# Antibody Fv variants against a bacterial 4Fe-4S ferredoxin

Target, 4Fe-4S ferredoxin: MAKPILKAHKIRSDWCKGCGICVEFCPKKVLELDEFERAVAARLPDCICCRLCELRCPDLAIEVECK

Starting Fv (heavy chain HC and light chain LC, each numbered sequentially): VH: EVQLVESGGGLMRPGGSLKLSCAASGFTFSSFWMSWVRQTPEKRLEWVAYITKFGYVTYYADTEKGRFTISRDNAKNTLYLQLSSLKIEDTAMYYCVRLMNGRDKRSYWGQGTSVTVSS VL: DIKMTQSPSSMYASLGERVTFTCKASQDISDYLSWFQQRPGKSPKTLIYRASNLIDGVPSRFSGSGSGQDYSLTISSLEYEDMGVYFCLQSHEDPRTFGGGTKLELK

Predicted starting complex, target first:
Amino acid sequence: MAKPILKAHKIRSDWCKGCGICVEFCPKKVLELDEFERAVAARLPDCICCRLCELRCPDLAIEVECK
Amino acid sequence: EVQLVESGGGLMRPGGSLKLSCAASGFTFSSFWMSWVRQTPEKRLEWVAYITKFGYVTYYADTEKGRFTISRDNAKNTLYLQLSSLKIEDTAMYYCVRLMNGRDKRSYWGQGTSVTVSS
Amino acid sequence: DIKMTQSPSSMYASLGERVTFTCKASQDISDYLSWFQQRPGKSPKTLIYRASNLIDGVPSRFSGSGSGQDYSLTISSLEYEDMGVYFCLQSHEDPRTFGGGTKLELK
């Protein structure tokens, strides 16, 4: 099986309520919260396309596109 | 005690370059986003740039031109701002700023370092 | 870019007076509005974040209010140490943008 490749990682910061679930569960610590607790993809090269952040976001604010 | 000490400012001609430094102490540097803010001679404040904890993501006010580069060295507790292709309108006091986070709702500003661009 | 307008550019007030600063955004900024104080000869410091949240250590005579495009900072009873310039900043979208400031002077 070919390793998935990240094509895009999009965060709707206007939807994000700052719960921090995506930060806590990212296995590669790709995500951070800014000073107003809005989620930011701060280390995209380390992303492994697991899609956990997308699946677990209660605000539906994250979209991950992989190949 | 949190301290931010800027240095590297000076008098430059248009087209020149400077690298500003901000020495940080009294806190865990890698736990905070950092920023540069400048104050013009007319006393207007302008947000210049900010940078995430490990430096992989940067934000700039002037995204059309790559004249300024923010960077950080967490091993040396130091924030940098590389200014290139300086213009007269870049004349300002440049402040190093520690942004607040979820555990510490205080922002700290350094004393500033002065950059003057004139012909 | 979101334009932030502060008026008036200066104001005069007496000790003990209630003082209100205003800040208007060119579009809705969803309460991502901060207030800063710059005392004469000093660096700015943050007073309020997210429109109404007081930074730790800031005296309770300061308060923030407003929503949408219109925001206010109030000092309930002016003290001598409150002299300086007050700036607002929107952080709703990049680039973050400051208002032009309101200078507070003692009568």

All structures and effects described here were computed, and none was measured.

## HC V57->L and LC S91->G

Predicted affinity increased with HC V57->L (CDR-H2) and LC S91->G (CDR-L3), and this mutant became the running best. Leucine kept valine's hydrophobic contact with target A42. Glycine gave up packing against target F36 but retained the backbone hydrogen bond to target R38, which needs no side chain. Nearby, HC M100 lost contact with F36, while LC R50 gained a hydrogen bond to its backbone. Neither change could be credited alone.

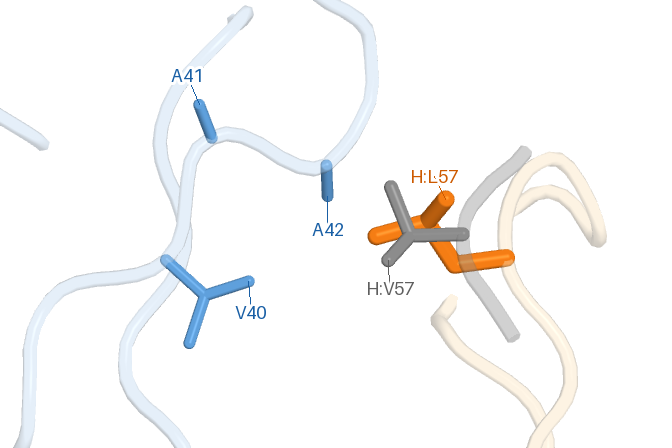
HC V57->L beside target V40, A41 and A42, with the old side chain gray, the new one orange and target residues blue. The close-ups each come from a single predicted structure, whose polar contacts are dashed; only those that persist from model to model count as bonds in the text.

## HC Y56->E and HC K105->H

The calculation strongly disfavored HC Y56->E (CDR-H2) with HC K105->H (CDR-H3), and gave no reliable complex. Y56 had lain against target R43, and K105 had formed a salt bridge with target E37. Glutamate might have complemented R43, but a largely neutral histidine would probably have forfeited the bridge.

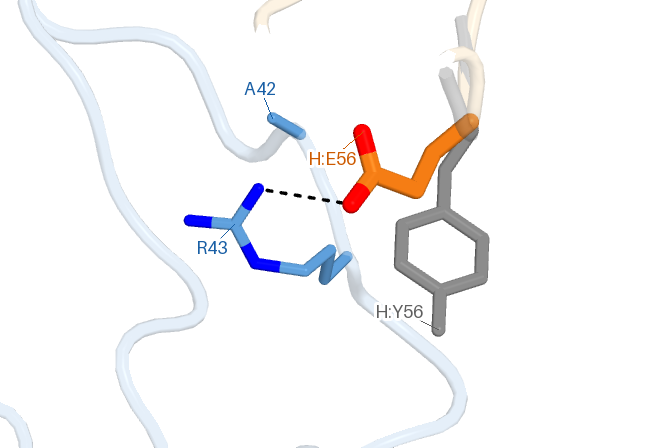
HC Y56->E near target A42 and R43.

## HC L57->I and LC Y32->V

HC L57->I with LC Y32->V (CDR-L1) was predicted to bind more weakly. Isoleucine still met target A42. Valine kept contact with target F36 but lost tyrosine's packing on target R38 and its hydrogen bond to the target S13 backbone, suggesting that it was too short. HC K53 also lost a backbone hydrogen bond to target E32.

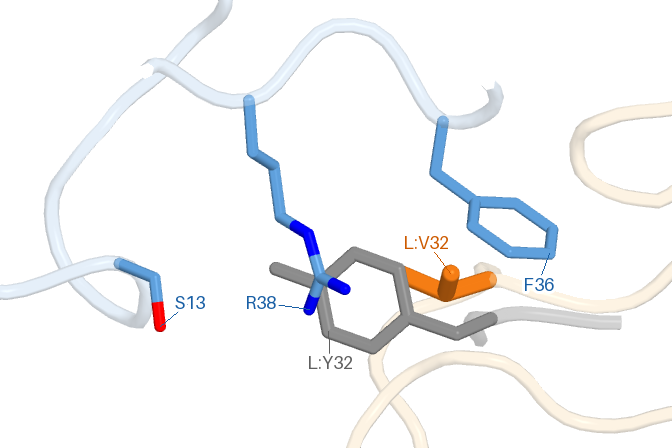
LC Y32->V with target S13, F36 and R38.

## HC L99->M and HC K105->R

Two CDR-H3 changes, HC L99->M and HC K105->R, were together expected to help and were carried into the running best. Methionine packed against target E35 as leucine had, and arginine preserved the salt bridge to target E37. The new contacts arose elsewhere: HC W33 reached target L33, and LC R96 formed a salt bridge with target D34, although LC R50 lost its hydrogen bond to target F36. The benefit may therefore have come from a subtle reseating of the interface.

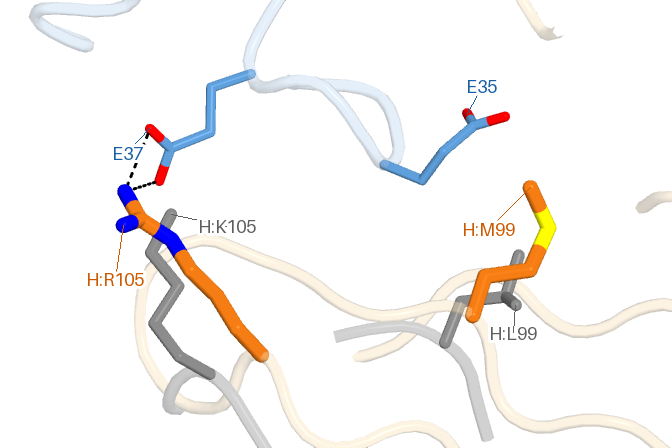
HC L99->M and HC K105->R with target E35 and E37.

## HC Y56->N and LC R50->W

Predicted affinity fell sharply with HC Y56->N and LC R50->W (CDR-L2), and the binding mode became uncertain. The original residues had packed against target R43 and F36, respectively. Asparagine offered less nonpolar surface, while tryptophan added rigid bulk and removed a positive charge near an acidic stretch of the target. Either could have been responsible.

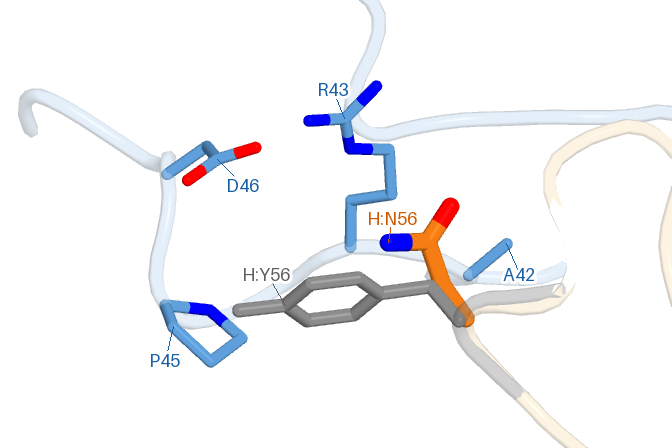
HC Y56->N among target A42, R43, P45 and D46.

## HC R105->Y and LC R96->S

Combining HC R105->Y with LC R96->S (CDR-L3) was expected to hurt severely, and no dependable structure emerged. R105 had paired with target E37, and R96 with target D34 and E35. Removing R96 would have eased its proximity to the like-charged target R38, but the lost salt bridges presumably mattered more.

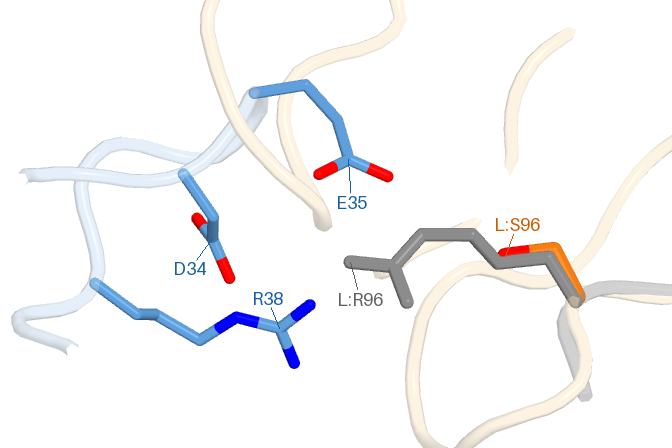
LC R96->S, overlaid on the running best's pose, with target D34, E35 and R38.

## LC Y32->D and LC R50->P

The mutant carrying LC Y32->D and LC R50->P was predicted to bind far more weakly and could not be placed with confidence. Both original side chains had rested against target F36, and Y32 also against target R38. Aspartate was a poor substitute for an aromatic surface, and proline may have distorted CDR-L2.

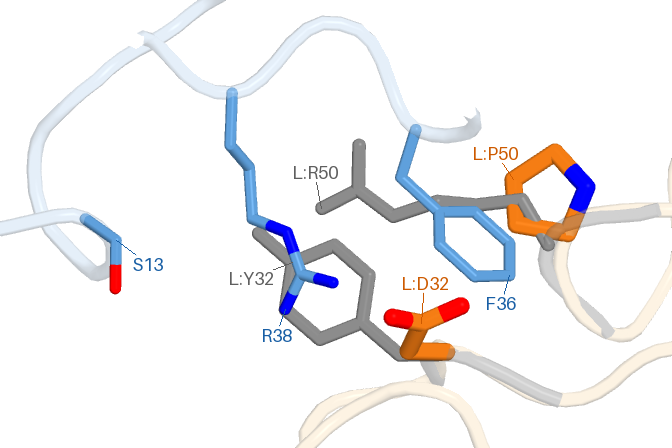
LC Y32->D and LC R50->P, overlaid on the running best's pose, with target S13, F36 and R38.

## LC Y32->G and LC R96->G

LC Y32->G with LC R96->G was heavily disfavored by the calculation, leaving the complex ill-defined. The glycines removed both the ring that met target F36 and R38 and the charge that held target D34 and E35. They may also have loosened the two loops.

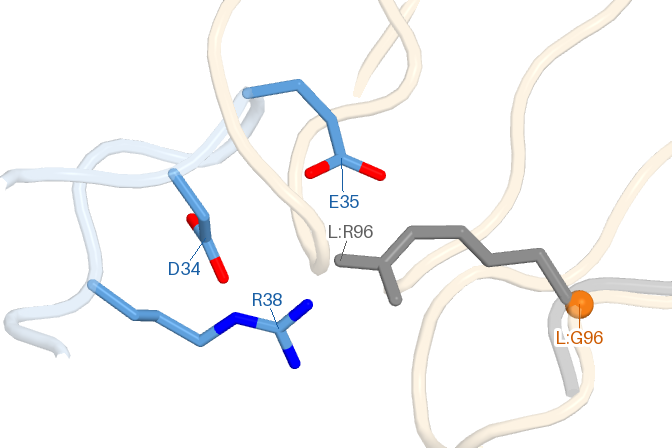
LC R96->G, overlaid on the running best's pose, with target D34, E35 and R38.

## LC Y32->S and LC R96->H

A large decrease in predicted affinity followed LC Y32->S and LC R96->H, with no trustworthy placement. Serine kept a hydroxyl but no ring to cover target F36 and R38. Histidine probably lacked the reach and charge to bridge target D34 and E35.

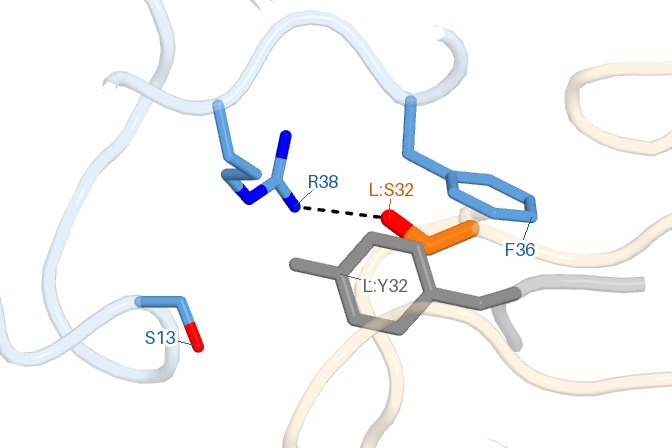
LC Y32->S near target S13, F36 and R38.

## LC L33->Y and LC G91->K

LC L33->Y (CDR-L1) and LC G91->K were jointly expected to hurt greatly, and the model did not settle on a binding mode. LC L33 had only grazed target F36, so tyrosine may have disturbed the antibody's own packing. Lysine introduced bulk and positive charge where the G91 backbone had bonded to target R38, inviting crowding and repulsion.

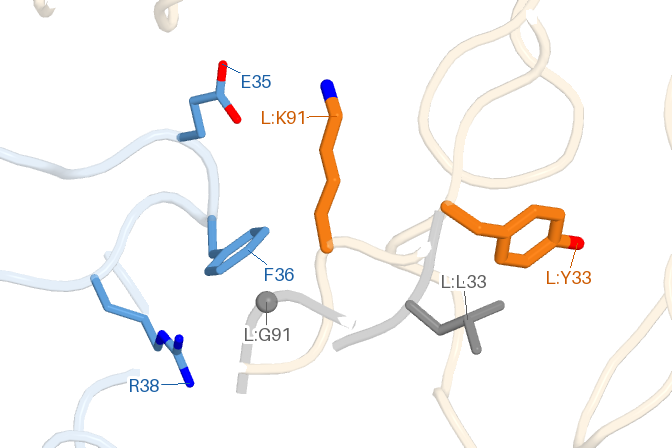
LC G91->K and LC L33->Y with target E35, F36 and R38.

## HC R105->H and LC Y32->F

Much weaker binding was predicted for HC R105->H with LC Y32->F. Phenylalanine preserved the packing on target F36 and R38, whereas histidine replaced the salt bridge to target E37 with a hydrogen bond. LC R50 exchanged its packing on F36 for a hydrogen bond to that residue's backbone. Loss of charge was a plausible cause, though the missing tyrosine hydroxyl could not be excluded.

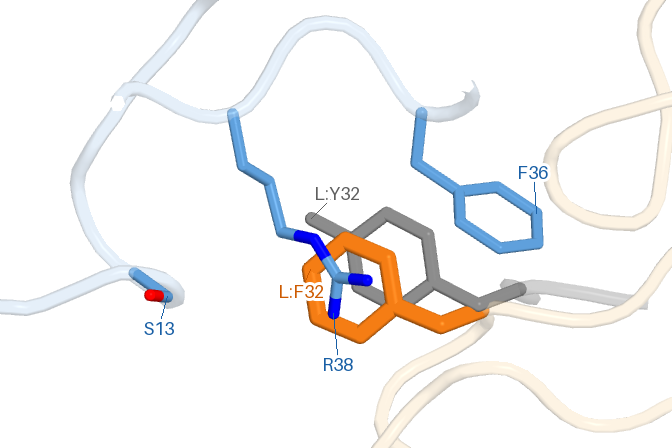
LC Y32->F with target S13, F36 and R38.

## LC Y32->Q and LC R96->N

With LC Y32->Q and LC R96->N, predicted affinity dropped steeply and the orientation on the target was unresolved. Amides can form hydrogen bonds, but these apparently could not replace the aromatic contact with target F36 and R38 together with the salt bridges to target D34 and E35.

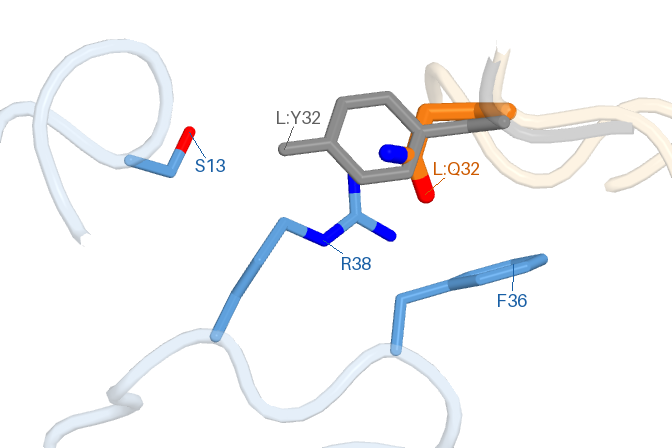
LC Y32->Q, overlaid on the running best's pose, with target S13, F36 and R38.

## HC T52->Y and HC Y56->T

The CDR-H2 pair HC T52->Y and HC Y56->T was strongly disfavored by the calculation and yielded no credible complex. The small T52 had fitted against target A42, where tyrosine may have been too large. Threonine at position 56 also presented a more polar surface to target R43.

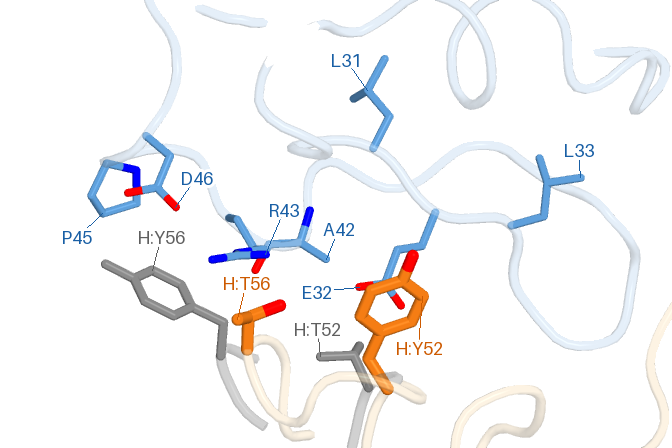
HC T52->Y and HC Y56->T, overlaid on the running best's pose, with target L31, E32, L33, A42, R43, P45 and D46.

## HC T52->H and HC F54->Y

HC T52->H with HC F54->Y, both in CDR-H2, was predicted to bind much more weakly. Histidine traded contact with target A42 for a hydrogen bond to target E32, and Y54 lost phenylalanine's marginal contacts with E32 and target R43. HC W33 no longer packed on target L33 or D34, and HC K53 lost its backbone bond to E32. New hydrogen bonds from LC Y49 to target E37 and LC R50 to target F36 did not compensate, suggesting that the heavy chain had been unseated.

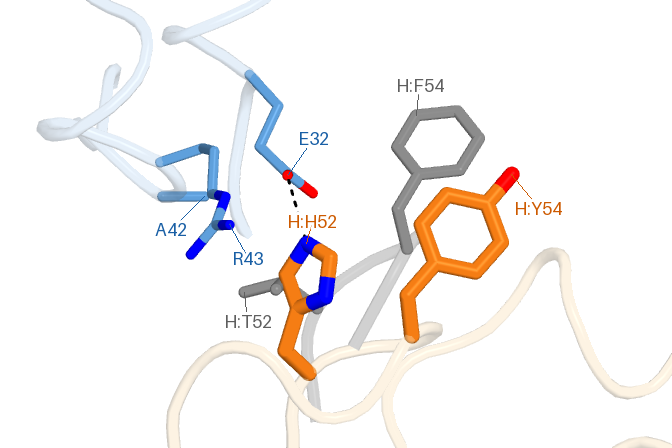
HC T52->H and HC F54->Y with target E32, A42 and R43.

## HC K53->F and HC Y56->F

The calculation indicated a large loss of affinity for HC K53->F (CDR-H2) with HC Y56->F, without a well-defined complex. K53 had packed against target E32 and bonded to it through the backbone. Phenylalanine there removed a positive charge beside that acid, probably a greater disturbance than deleting the Y56 hydroxyl near target R43.

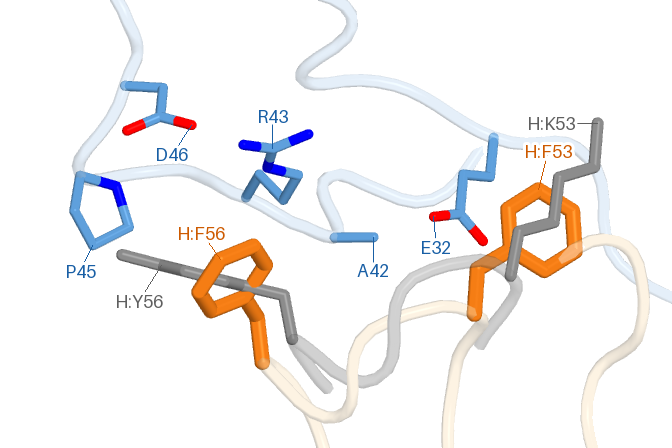
HC Y56->F and HC K53->F with target E32, A42, R43, P45 and D46.

## HC Y56->V and HC Y59->R

HC Y56->V with HC Y59->R (CDR-H2) was predicted to bind more tightly and became the running best. Valine maintained the packing on target R43, so a ring was not required in this background, and the earlier losses involving position 56 may have owed much to the accompanying changes. Neither residue at position 59 made a persistent target contact. The contacts did not explain the gain.

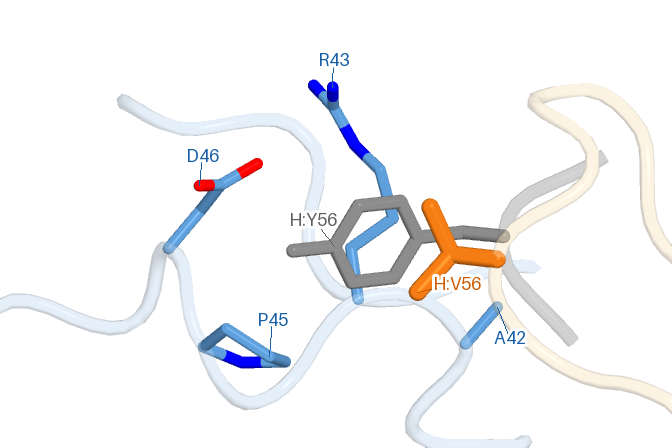
HC Y56->V among target A42, R43, P45 and D46.

## HC M100->P and LC G91->S

Predicted affinity was essentially unchanged by HC M100->P (CDR-H3) with LC G91->S, and the running best was retained. Proline packed against target E35 as methionine had. The restored serine kept the backbone bond to target R38, regained contact with target F36 and added a hydrogen bond to E35. These additions were either worth little or offset by proline's constraint on the loop.

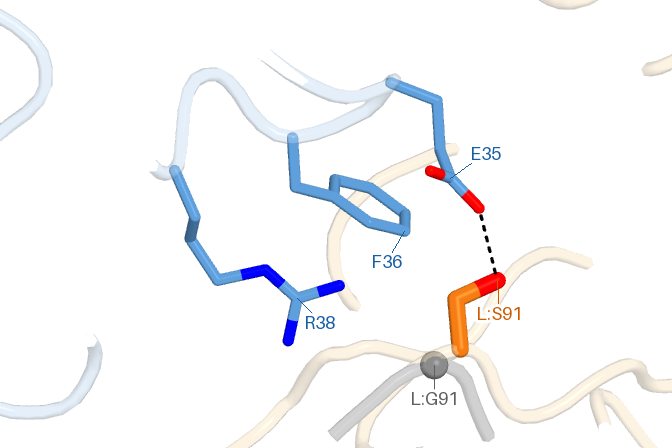
LC G91->S with target E35, F36 and R38.

## Final design and target preferences

The best design overall carried HC Y56->V, V57->L, Y59->R, L99->M and K105->R, with LC S91->G. It had a confidently modelled interface and was predicted to bind far more tightly than the starting Fv.

Final sequence: VH: EVQLVESGGGLMRPGGSLKLSCAASGFTFSSFWMSWVRQTPEKRLEWVAYITKFGVLTRYADTEKGRFTISRDNAKNTLYLQLSSLKIEDTAMYYCVRMMNGRDRRSYWGQGTSVTVSS VL: DIKMTQSPSSMYASLGERVTFTCKASQDISDYLSWFQQRPGKSPKTLIYRASNLIDGVPSRFSGSGSGQDYSLTISSLEYEDMGVYFCLQGHEDPRTFGGGTKLELK

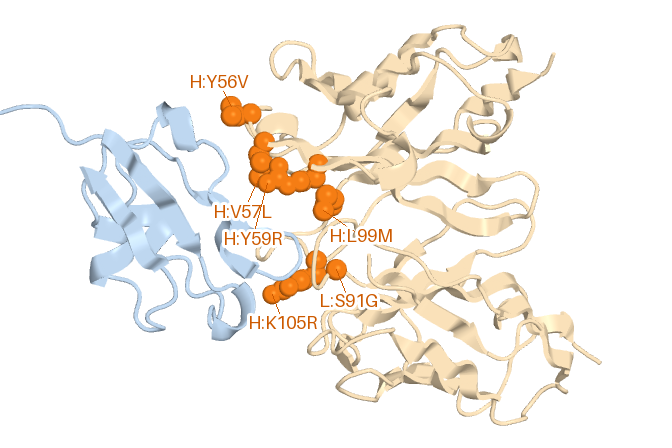
The final complex, with the target pale blue, the binder pale orange and side chains that differ from the start as orange spheres.

The predictions favored positive charge facing the target's acidic stretch, with LC R96 bridging D34 and E35 and HC K53 lying against E32. Lysine or arginine was also preferred at HC 105, although in the final model target E37 bonded to the HC G102 backbone and the salt bridge was not evident. Packing was carried by HC W33 across target E32, L33, D34 and V40, by HC M99 and M100 on target E35, and by LC Y32 and R50 on target F36. LC Y32 also covered target R38, which bonded to the backbone of LC G91 and H92. Compact or aliphatic side chains at HC 52, 56 and 57 suited target A42 and R43, with HC F54 resting on target K29 and R43.

The calculations argued against neutralizing those basic residues, replacing LC Y32, or adding bulk at HC 52 or beyond serine at LC 91. Because every mutant carried two changes, these preferences remained inferences about individual positions.